# Mutations at the interface of a minibinder and a nucleotidyltransferase domain

The surface covered by the binder was largely helical, with a strip of nonpolar side chains bordered and interrupted by charged ones. It belonged to a polymerase beta nucleotidyltransferase domain-containing protein from unclassified Betaproteobacteria. Nothing was measured experimentally; all structures and binding effects were computational predictions.

Target sequence: MEIETSIAALRHALLADERVSAAILFGSAARGQARPSSDLDVGVVARSEADAAELEAGDIELIGRLSTAAGRDVQLVVLDRVEPMLGRQAFLAGRTLFDRDPKKTACVLERILIEYFDGEYHRRMRAEALDRRREVRRG

Starting binder sequence: MTREEVEEITEGLLREIFRWLRRTGNGTEEMKEDVEETVFKIFKRRLKDEFSEEELRKIFEKVFKKVKK

Folding the sequences together gives this model.
Amino acid sequence: MEIETSIAALRHALLADERVSAAILFGSAARGQARPSSDLDVGVVARSEADAAELEAGDIELIGRLSTAAGRDVQLVVLDRVEPMLGRQAFLAGRTLFDRDPKKTACVLERILIEYFDGEYHRRMRAEALDRRREVRRG
Amino acid sequence: MTREEVEEITEGLLREIFRWLRRTGNGTEEMKEDVEETVFKIFKRRLKDEFSEEELRKIFEKVFKKVKK
Repeated sequence: MEIETSIAALRHALLADERVSAAILFGSAARGQARPSSDLDVGVVARSEADAAELEAGDIELIGRLSTAAGRDVQLVVLDRVEPMLGRQAFLAGRTLFDRDPKKTACVLERILIEYFDGEYHRRMRAEALDRRREVRRG
Repeated sequence: MTREEVEEITEGLLREIFRWLRRTGNGTEEMKEDVEETVFKIFKRRLKDEFSEEELRKIFEKVFKKVKK
């Protein structure tokens, strides 16, 4: 089965799920670098917080249905609850399959990026403190 | 946090969001203003003990002008 046929089937299966307000393909398939055996990496934005929790809790069953529909293995990430580095990568390098609510999707991206930049700031501050300790010890 | 650090974080964040809006066909002025308002409300809540609302508005006004171009 060609990769684009698999992506179209994945999109259709996710569109049928009313809990999903947006779907973003990412990873090798989104970059046009998929091999014949490549998994499809998809991030979903939920309609609500309750739906996000439900999608995450039932992900094994959902992944099974999506993989059957796509004819290849699917990896699923619920973007509403994802760790920020992966979430940022999915949004920035991803290919939007559909988006029913661009304002909701923007809100999810806002939280991902706020958390991402907050983490970058704290890592930088810790690194600077460690560098000062090294300089003092050399002196 | 310093004012300059808040400006840097705000600029990076808004630039990435606005780039994403443009790529997805949602880069309208209304959407950009909605994003700025939502992000401002989050920063106001998170930084209330470090910055007054007036200070944050000045930061956001400066940064929004810069990244809107």

The 69-residue binder met this surface mainly through two helices. Helix 1 ran from target Y121, past F117 and L113, to F91 and L92, while helix 2 lay against target K103, E110 and I114. Each mutant was made from the best design so far, initially the starting binder.

## The two contact helices

The first mutant combined E5I, L13A and I42V. Binder E5 had hydrogen-bonded to target Y121, L13 had rested against target L113, I114 and F117, and I42 had touched target I114. In the prediction, the set appeared to have little effect on binding, and it was not kept. I5 and V42 retained their partners, though the hydrogen bond to Y121 was gone, and A13 lay firmly against L113 only. New contacts, including a hydrogen bond from binder T38 to target E110, may have offset the losses.

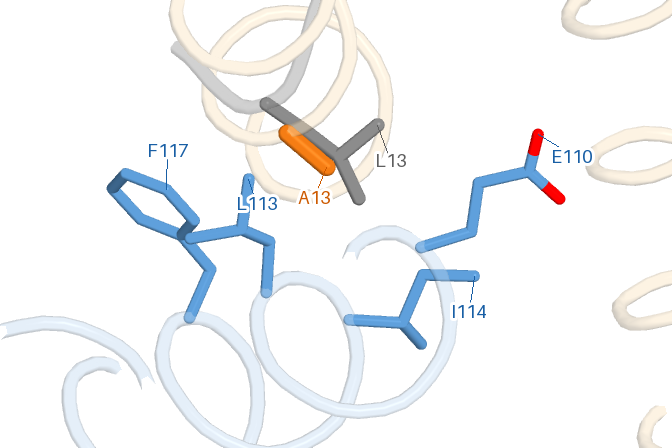
L13A beside target E110, L113, I114 and F117, with the old side chain in gray, the new one in orange and target residues in blue. The close-ups each come from a single predicted structure, whose polar contacts are dashed; a bond that most other predictions lack is treated as absent in the text.

R46A shortened a helix 2 arginine that had only grazed target I114. The mutant was predicted to bind far less strongly than the starting design. The binder adopted a different pose, with A46 marginally near target T96. The slight original contact did not explain so large a loss.

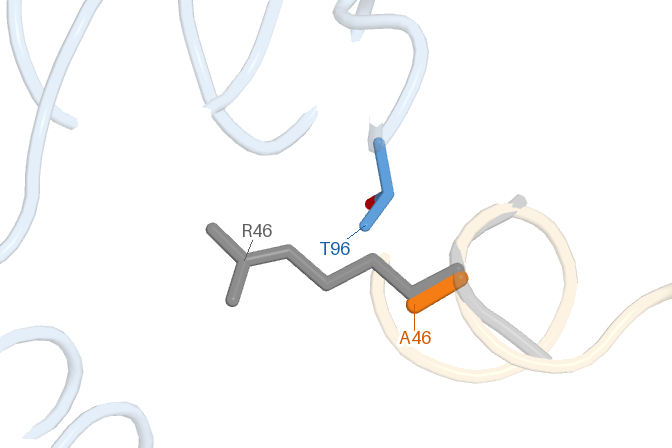
R46A and target T96, with the old binder laid onto the new pose.

E5P replaced the helix 1 glutamate that had hydrogen-bonded to target Y121. The computed result was a large loss in affinity. P5 still touched Y121, without the hydrogen bond. Because the first mutant had lost that bond at no net cost, the likelier cause was proline itself, which lacks a backbone NH and can distort a helix.

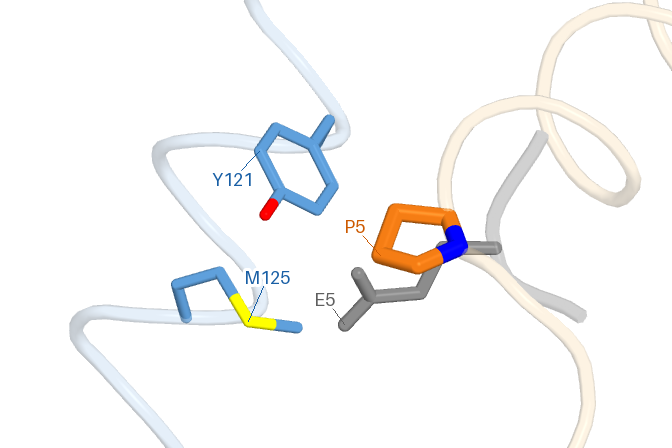
E5P with target Y121 and M125.

E16L changed a helix 1 glutamate that had formed a salt bridge with target R88 and lain against L113 and F117. After this mutation, the binder was expected to hold the target far more loosely than the starting design did. No reliable bound arrangement emerged. Leucine could supply nonpolar surface but no negative charge, suggesting that the pairing with R88 helped position the binder.

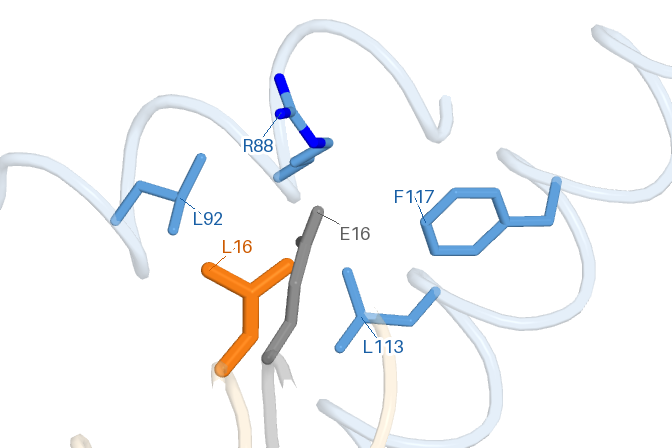
E16L with target R88, L92, L113 and F117.

E5M, V35E and V39Y were introduced together. Binder E5 had contacted target Y121; on helix 2, V35 had lightly brushed target A106 and E110, and V39 had leaned on E110. The combination was expected to weaken the complex greatly, and the binder could not be placed with confidence. An acid near E110 or a bulky ring at position 39 might have been responsible, but their effects were not separated.

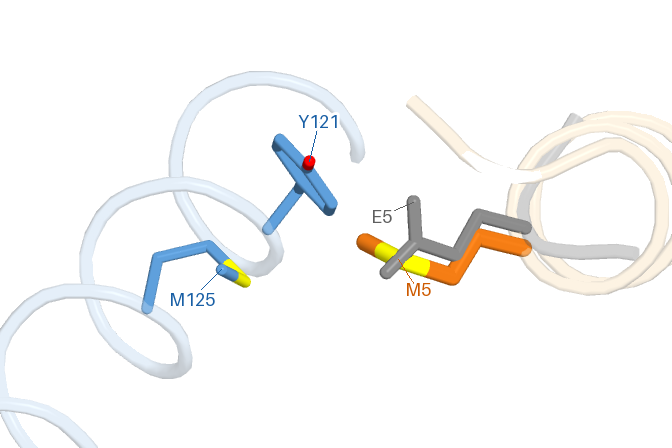
E5M near target Y121 and M125, with the mutant laid onto the earlier design's pose.

## Around target K103, E110 and the G94 loop

D34W exchanged a helix 2 aspartate, salt-bridged to target K103, for tryptophan. Once it was introduced, the design became a tighter binder in the prediction, and D34W was carried forward. W34 lay against target K103 and C107. Binder T38 also gained a hydrogen bond to target E110, and binder R46 settled against target I114. Covering C107 and the hydrocarbon stem of K103 was probably worth more than the salt bridge, since surface ion pairs compete with water.

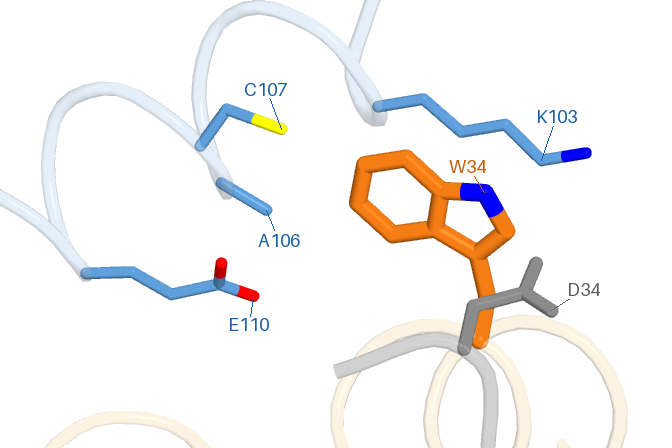
D34W with target K103, A106, C107 and E110.

R23K, T24K and V39P were then added to the D34W design. Binder R23 had hydrogen-bonded to the backbone of target F91, L92 and G94, T24 had just reached target T96, and V39 had touched target E110. The mutations appeared to impair predicted binding severely, leaving no dependable model of the complex. Proline within helix 2 was a plausible cause, although this mutant alone could not exclude the lysines.

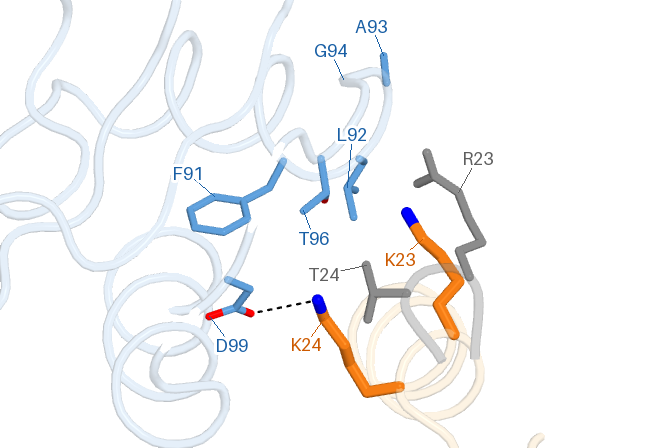
R23K and T24K with target F91, L92, A93, G94, T96 and D99.

T38N altered the helix 2 threonine that had hydrogen-bonded to target E110. The modelled mutant seemed to bind about as strongly as the best design so far, and it was not kept. N38 preserved the hydrogen bond and also rested against E110, while several helix 1 contacts shifted. Either small polar side chain apparently served this glutamate.

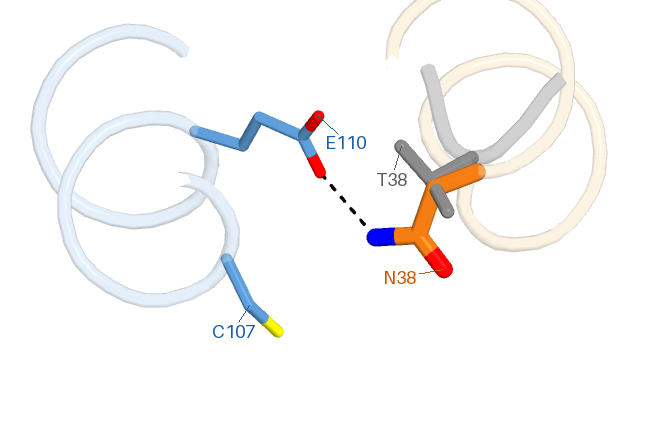
T38N with target C107 and E110.

## Helix 1 and the surface around target R88

Another mutant carried E5M, E16D and R46E. Binder E5 had touched target Y121, E16 had paired with target R88, and R46 had lain against target I114. Computed affinity was essentially unchanged, and the set was not adopted. M5 reached target Y121 and H122, D16 kept the salt bridge and contacts with target L92, L113 and F117, and E46 had no persistent partner. A shorter acid thus seemed sufficient at position 16. Arginine at 46 was dispensable in this setting, leaving the R46A result unexplained.

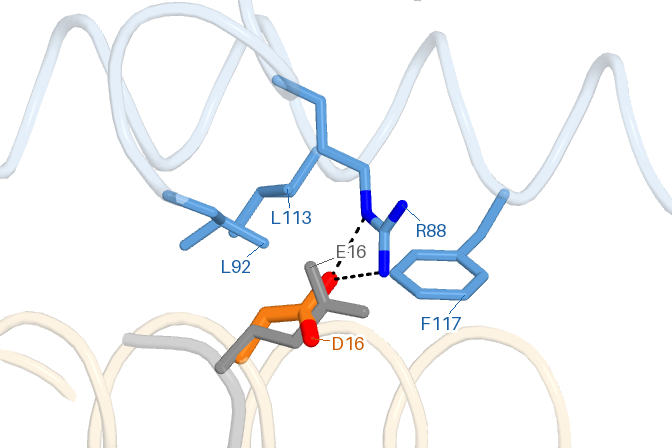
E16D with target R88, L92, L113 and F117.

E5W, L13F and E16Q all lay on helix 1, where the original residues had met target Y121, the L113/I114/F117 patch and R88, respectively. After these mutations, the binder was predicted to hold the target more loosely than the best design so far did. W5 added a contact with target R124, F13 added one with target E110, and Q16 hydrogen-bonded to R88 in place of the salt bridge. The lost charge or crowding at position 13 may have outweighed the added contacts.

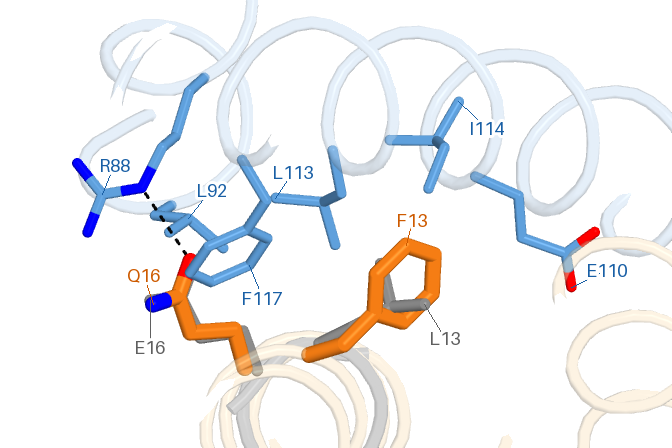
L13F and E16Q with target R88, L92, E110, L113, I114 and F117.

E8S, E16R and E30D changed binder glutamates that had formed salt bridges with target R124, R88 and K103, respectively. Together they were expected to weaken the complex greatly. The binder moved to another pose, in which R16 paired with target E110 and neither S8 nor D30 held a lasting contact. Repulsion between R16 and target R88 could have driven the move, with the other lost bridges possibly contributing.

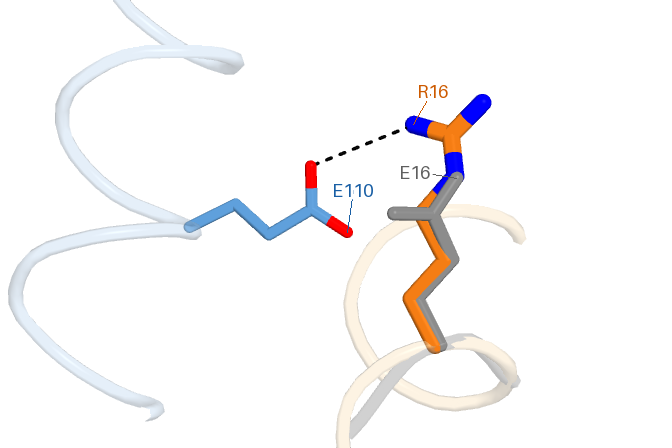
E16R and target E110, with the old binder laid onto the new pose.

R23K was next tested alone, at the helix 1 position that had bonded to the backbone of target F91, L92 and G94. With lysine in place, the design became neither a tighter nor a weaker binder in the prediction, and arginine was retained. K23 reached the same backbone partners, although the salt bridge from binder E30 to target K103 was lost. Both long basic side chains can donate hydrogen bonds to carbonyl oxygens, which probably explained the tolerance.

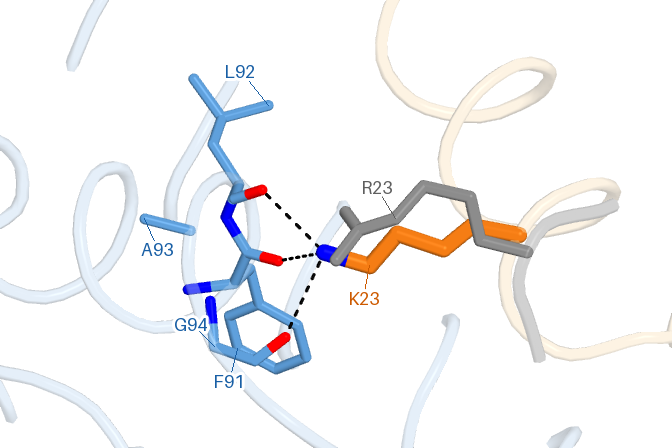
R23K with target F91, L92, A93 and G94.

## The central patch from target E110 to F117

V39P, on its own, replaced the helix 2 valine that had rested against target E110. It appeared to impair modelled binding severely. P39 made no stable contact with the target; binder L13 lost target I114, and binder I17 lost target L109 and E110. These changes on the neighbouring helix suggested that proline had disturbed the shape of the whole binding face. This mutation could have accounted for the earlier loss with R23K and T24K.

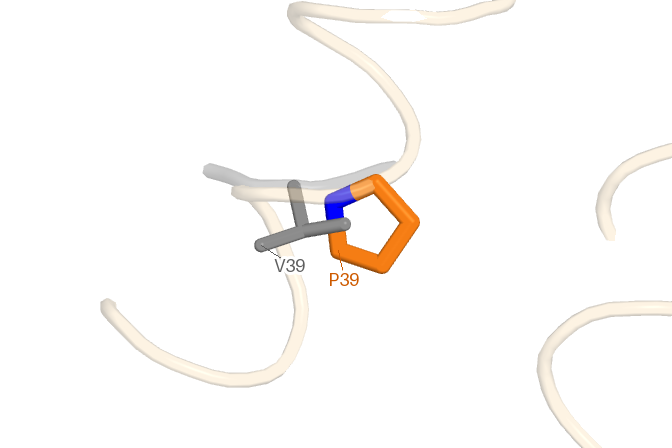
V39P, with the old binder laid onto the new pose and no target residue close enough to be drawn.

E5A, L13M and R23E were combined on helix 1. Binder E5 had touched target Y121, L13 had covered target L113, I114 and F117, and R23 had bonded to the target backbone near G94. The mutant was predicted to bind about as strongly as the best design so far and was not kept. A5 and M13 retained those contacts, the flexible methionine apparently standing in for leucine. E23 had no consistent partner, so the backbone hydrogen bonds seemed unnecessary, at least in this combination.

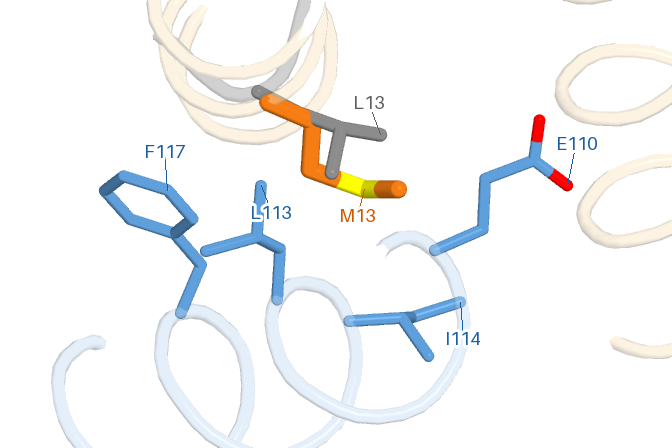
L13M with target E110, L113, I114 and F117.

L13V, M31F and W34M spanned both helices. Binder L13 had sat on the central nonpolar patch, M31 on target P102 and K103, and W34 on target K103 and C107. The calculation showed no clear change in predicted affinity, and the set was not adopted. V13 kept leucine's partners, F31 additionally reached target A106, and M34 retained K103 but not C107. The larger residue at 31 may have compensated for the smaller one at 34.

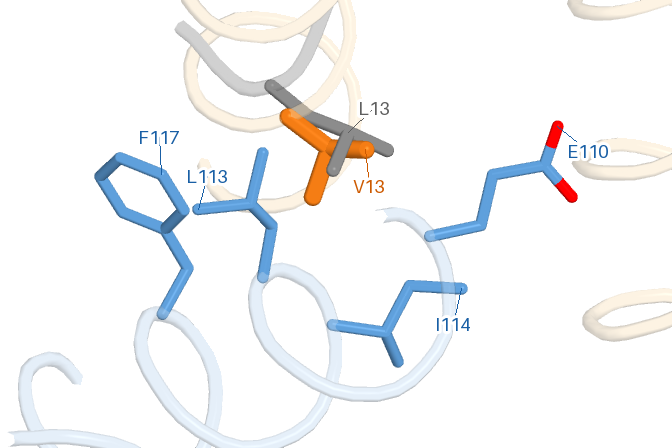
L13V with target E110, L113, I114 and F117.

L13V was also combined with E16Y and V35R. Binder L13 had contacted the central patch, E16 had paired with target R88, and V35 had been in slight contact with target A106 and E110. The binder was then expected to hold the target far more loosely than the best design so far did, and its placement was uncertain. Since L13V had been tolerated in another combination, loss of the acid at 16 or the long, charged arginine at 35 was the likelier cause.

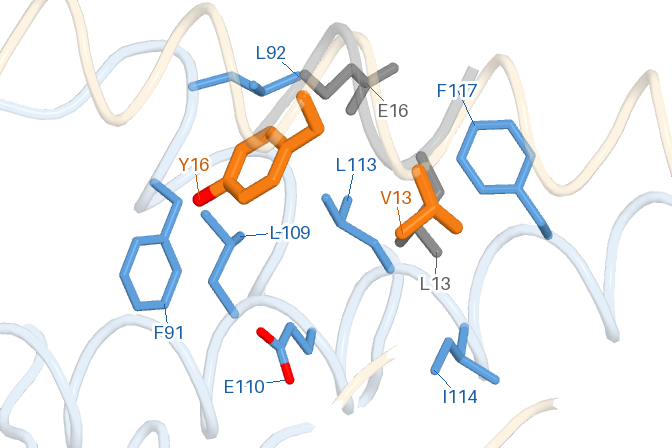
E16Y and L13V near target F91, L92, L109, E110, L113, I114 and F117, with the mutant laid onto the earlier design's pose.

L13Y put tyrosine where the binder's leucine had met target L113, I114 and F117. This mutation was expected to weaken the complex greatly. Y13 kept those partners and reached target E110, but binder I17 lost target L113 and binder V39 lost target E110. The ring probably wedged its neighbours away from the surface. Consistent with this, the mutant containing L13F had lost the same I17 contact.

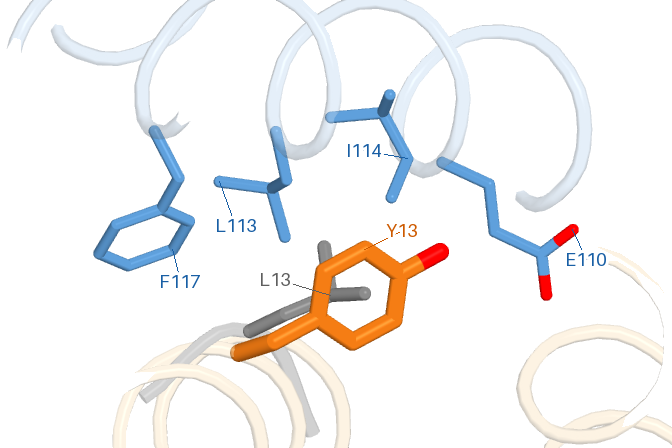
L13Y with target E110, L113, I114 and F117.

## The charged rim of the site

E5D, W34F and F43Y changed binder residues that had touched target Y121, the K103/C107 pair and I114, respectively. Once they were introduced, the design became a tighter binder in the prediction, and all three were carried forward. D5 hydrogen-bonded to target Y121 and formed a salt bridge with target R124, while F34 and Y43 kept their predecessors' partners. The new polar contacts offered a plausible explanation, but none of the mutations was tested alone.

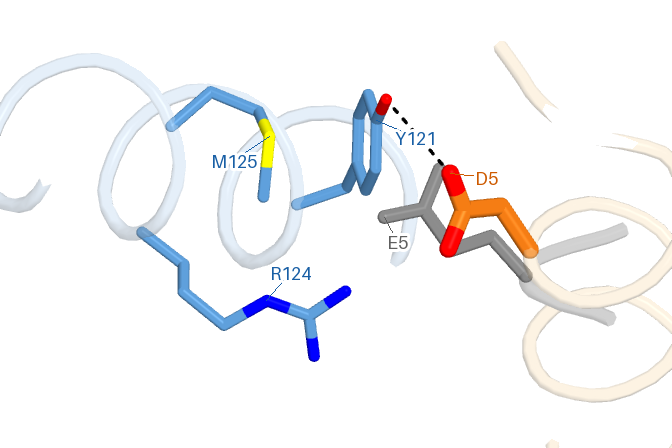
E5D with target Y121, R124 and M125.

E16K, R23Y and R46N were made in this updated design. Binder E16 had paired with target R88, R23 had bonded to the target backbone near G94, and R46 had touched target I114 while forming a salt bridge with D118. The mutations appeared to impair predicted binding severely, and no trustworthy binding geometry was found. A positive charge facing R88 was a likely contributor, as with E16R, although the other mutations may have added to the loss.

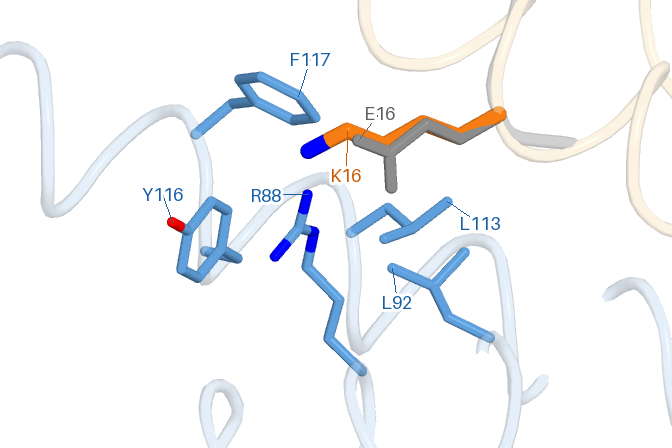
E16K near target R88, L92, L113, Y116 and F117, with the mutant laid onto the earlier design's pose.

## The whole interface

The best design overall differed from the start by E5D, D34F and F43Y. It was predicted to bind better than the starting binder, and its interface was modelled with confidence.

Final binder sequence: MTREDVEEITEGLLREIFRWLRRTGNGTEEMKEFVEETVFKIYKRRLKDEFSEEELRKIFEKVFKKVKK

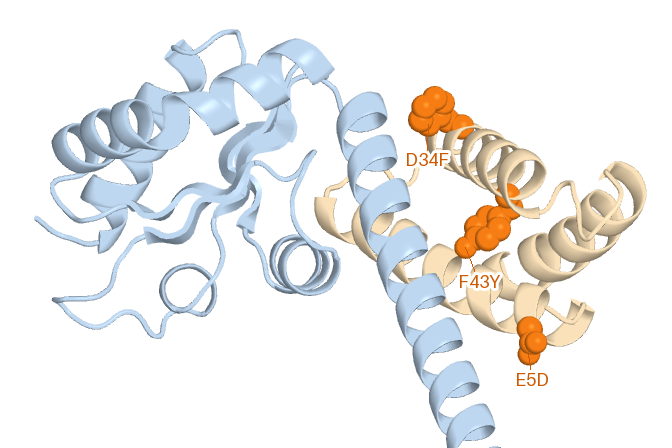
The final complex, with the target in pale blue, the binder in pale orange and the side chains that differ from the start as orange spheres.

The predictions favored a nonpolar centre flanked by matched charges. The clearest preference was for an acid at binder position 16, facing target R88: glutamate or aspartate served, whereas every mutant with a neutral or basic residue there fared worse. Position 13, over target L113, I114 and F117, suited leucine and accepted alanine, valine or methionine within combinations. Binder I17 and W20 covered the adjoining surface around target L109 and F91, but were never varied.

On helix 2, the predictions favored a large nonpolar residue at position 34, such as tryptophan or phenylalanine, against target K103 and C107. A small hydrogen-bond donor at 38 and valine at 39 suited target E110, and either phenylalanine or tyrosine at 43 met target I114. Aspartate at binder position 5 matched target Y121 and R124, although that position, like 23, tolerated varied side chains.

The changes to avoid, by these predictions, were loss of the negative charge at binder position 16, aromatic rings at 13, proline at 5 or 39, and alanine at 46. Charged residues at 35 and tyrosine at 39 were also suspect, though they were seen only alongside other mutations.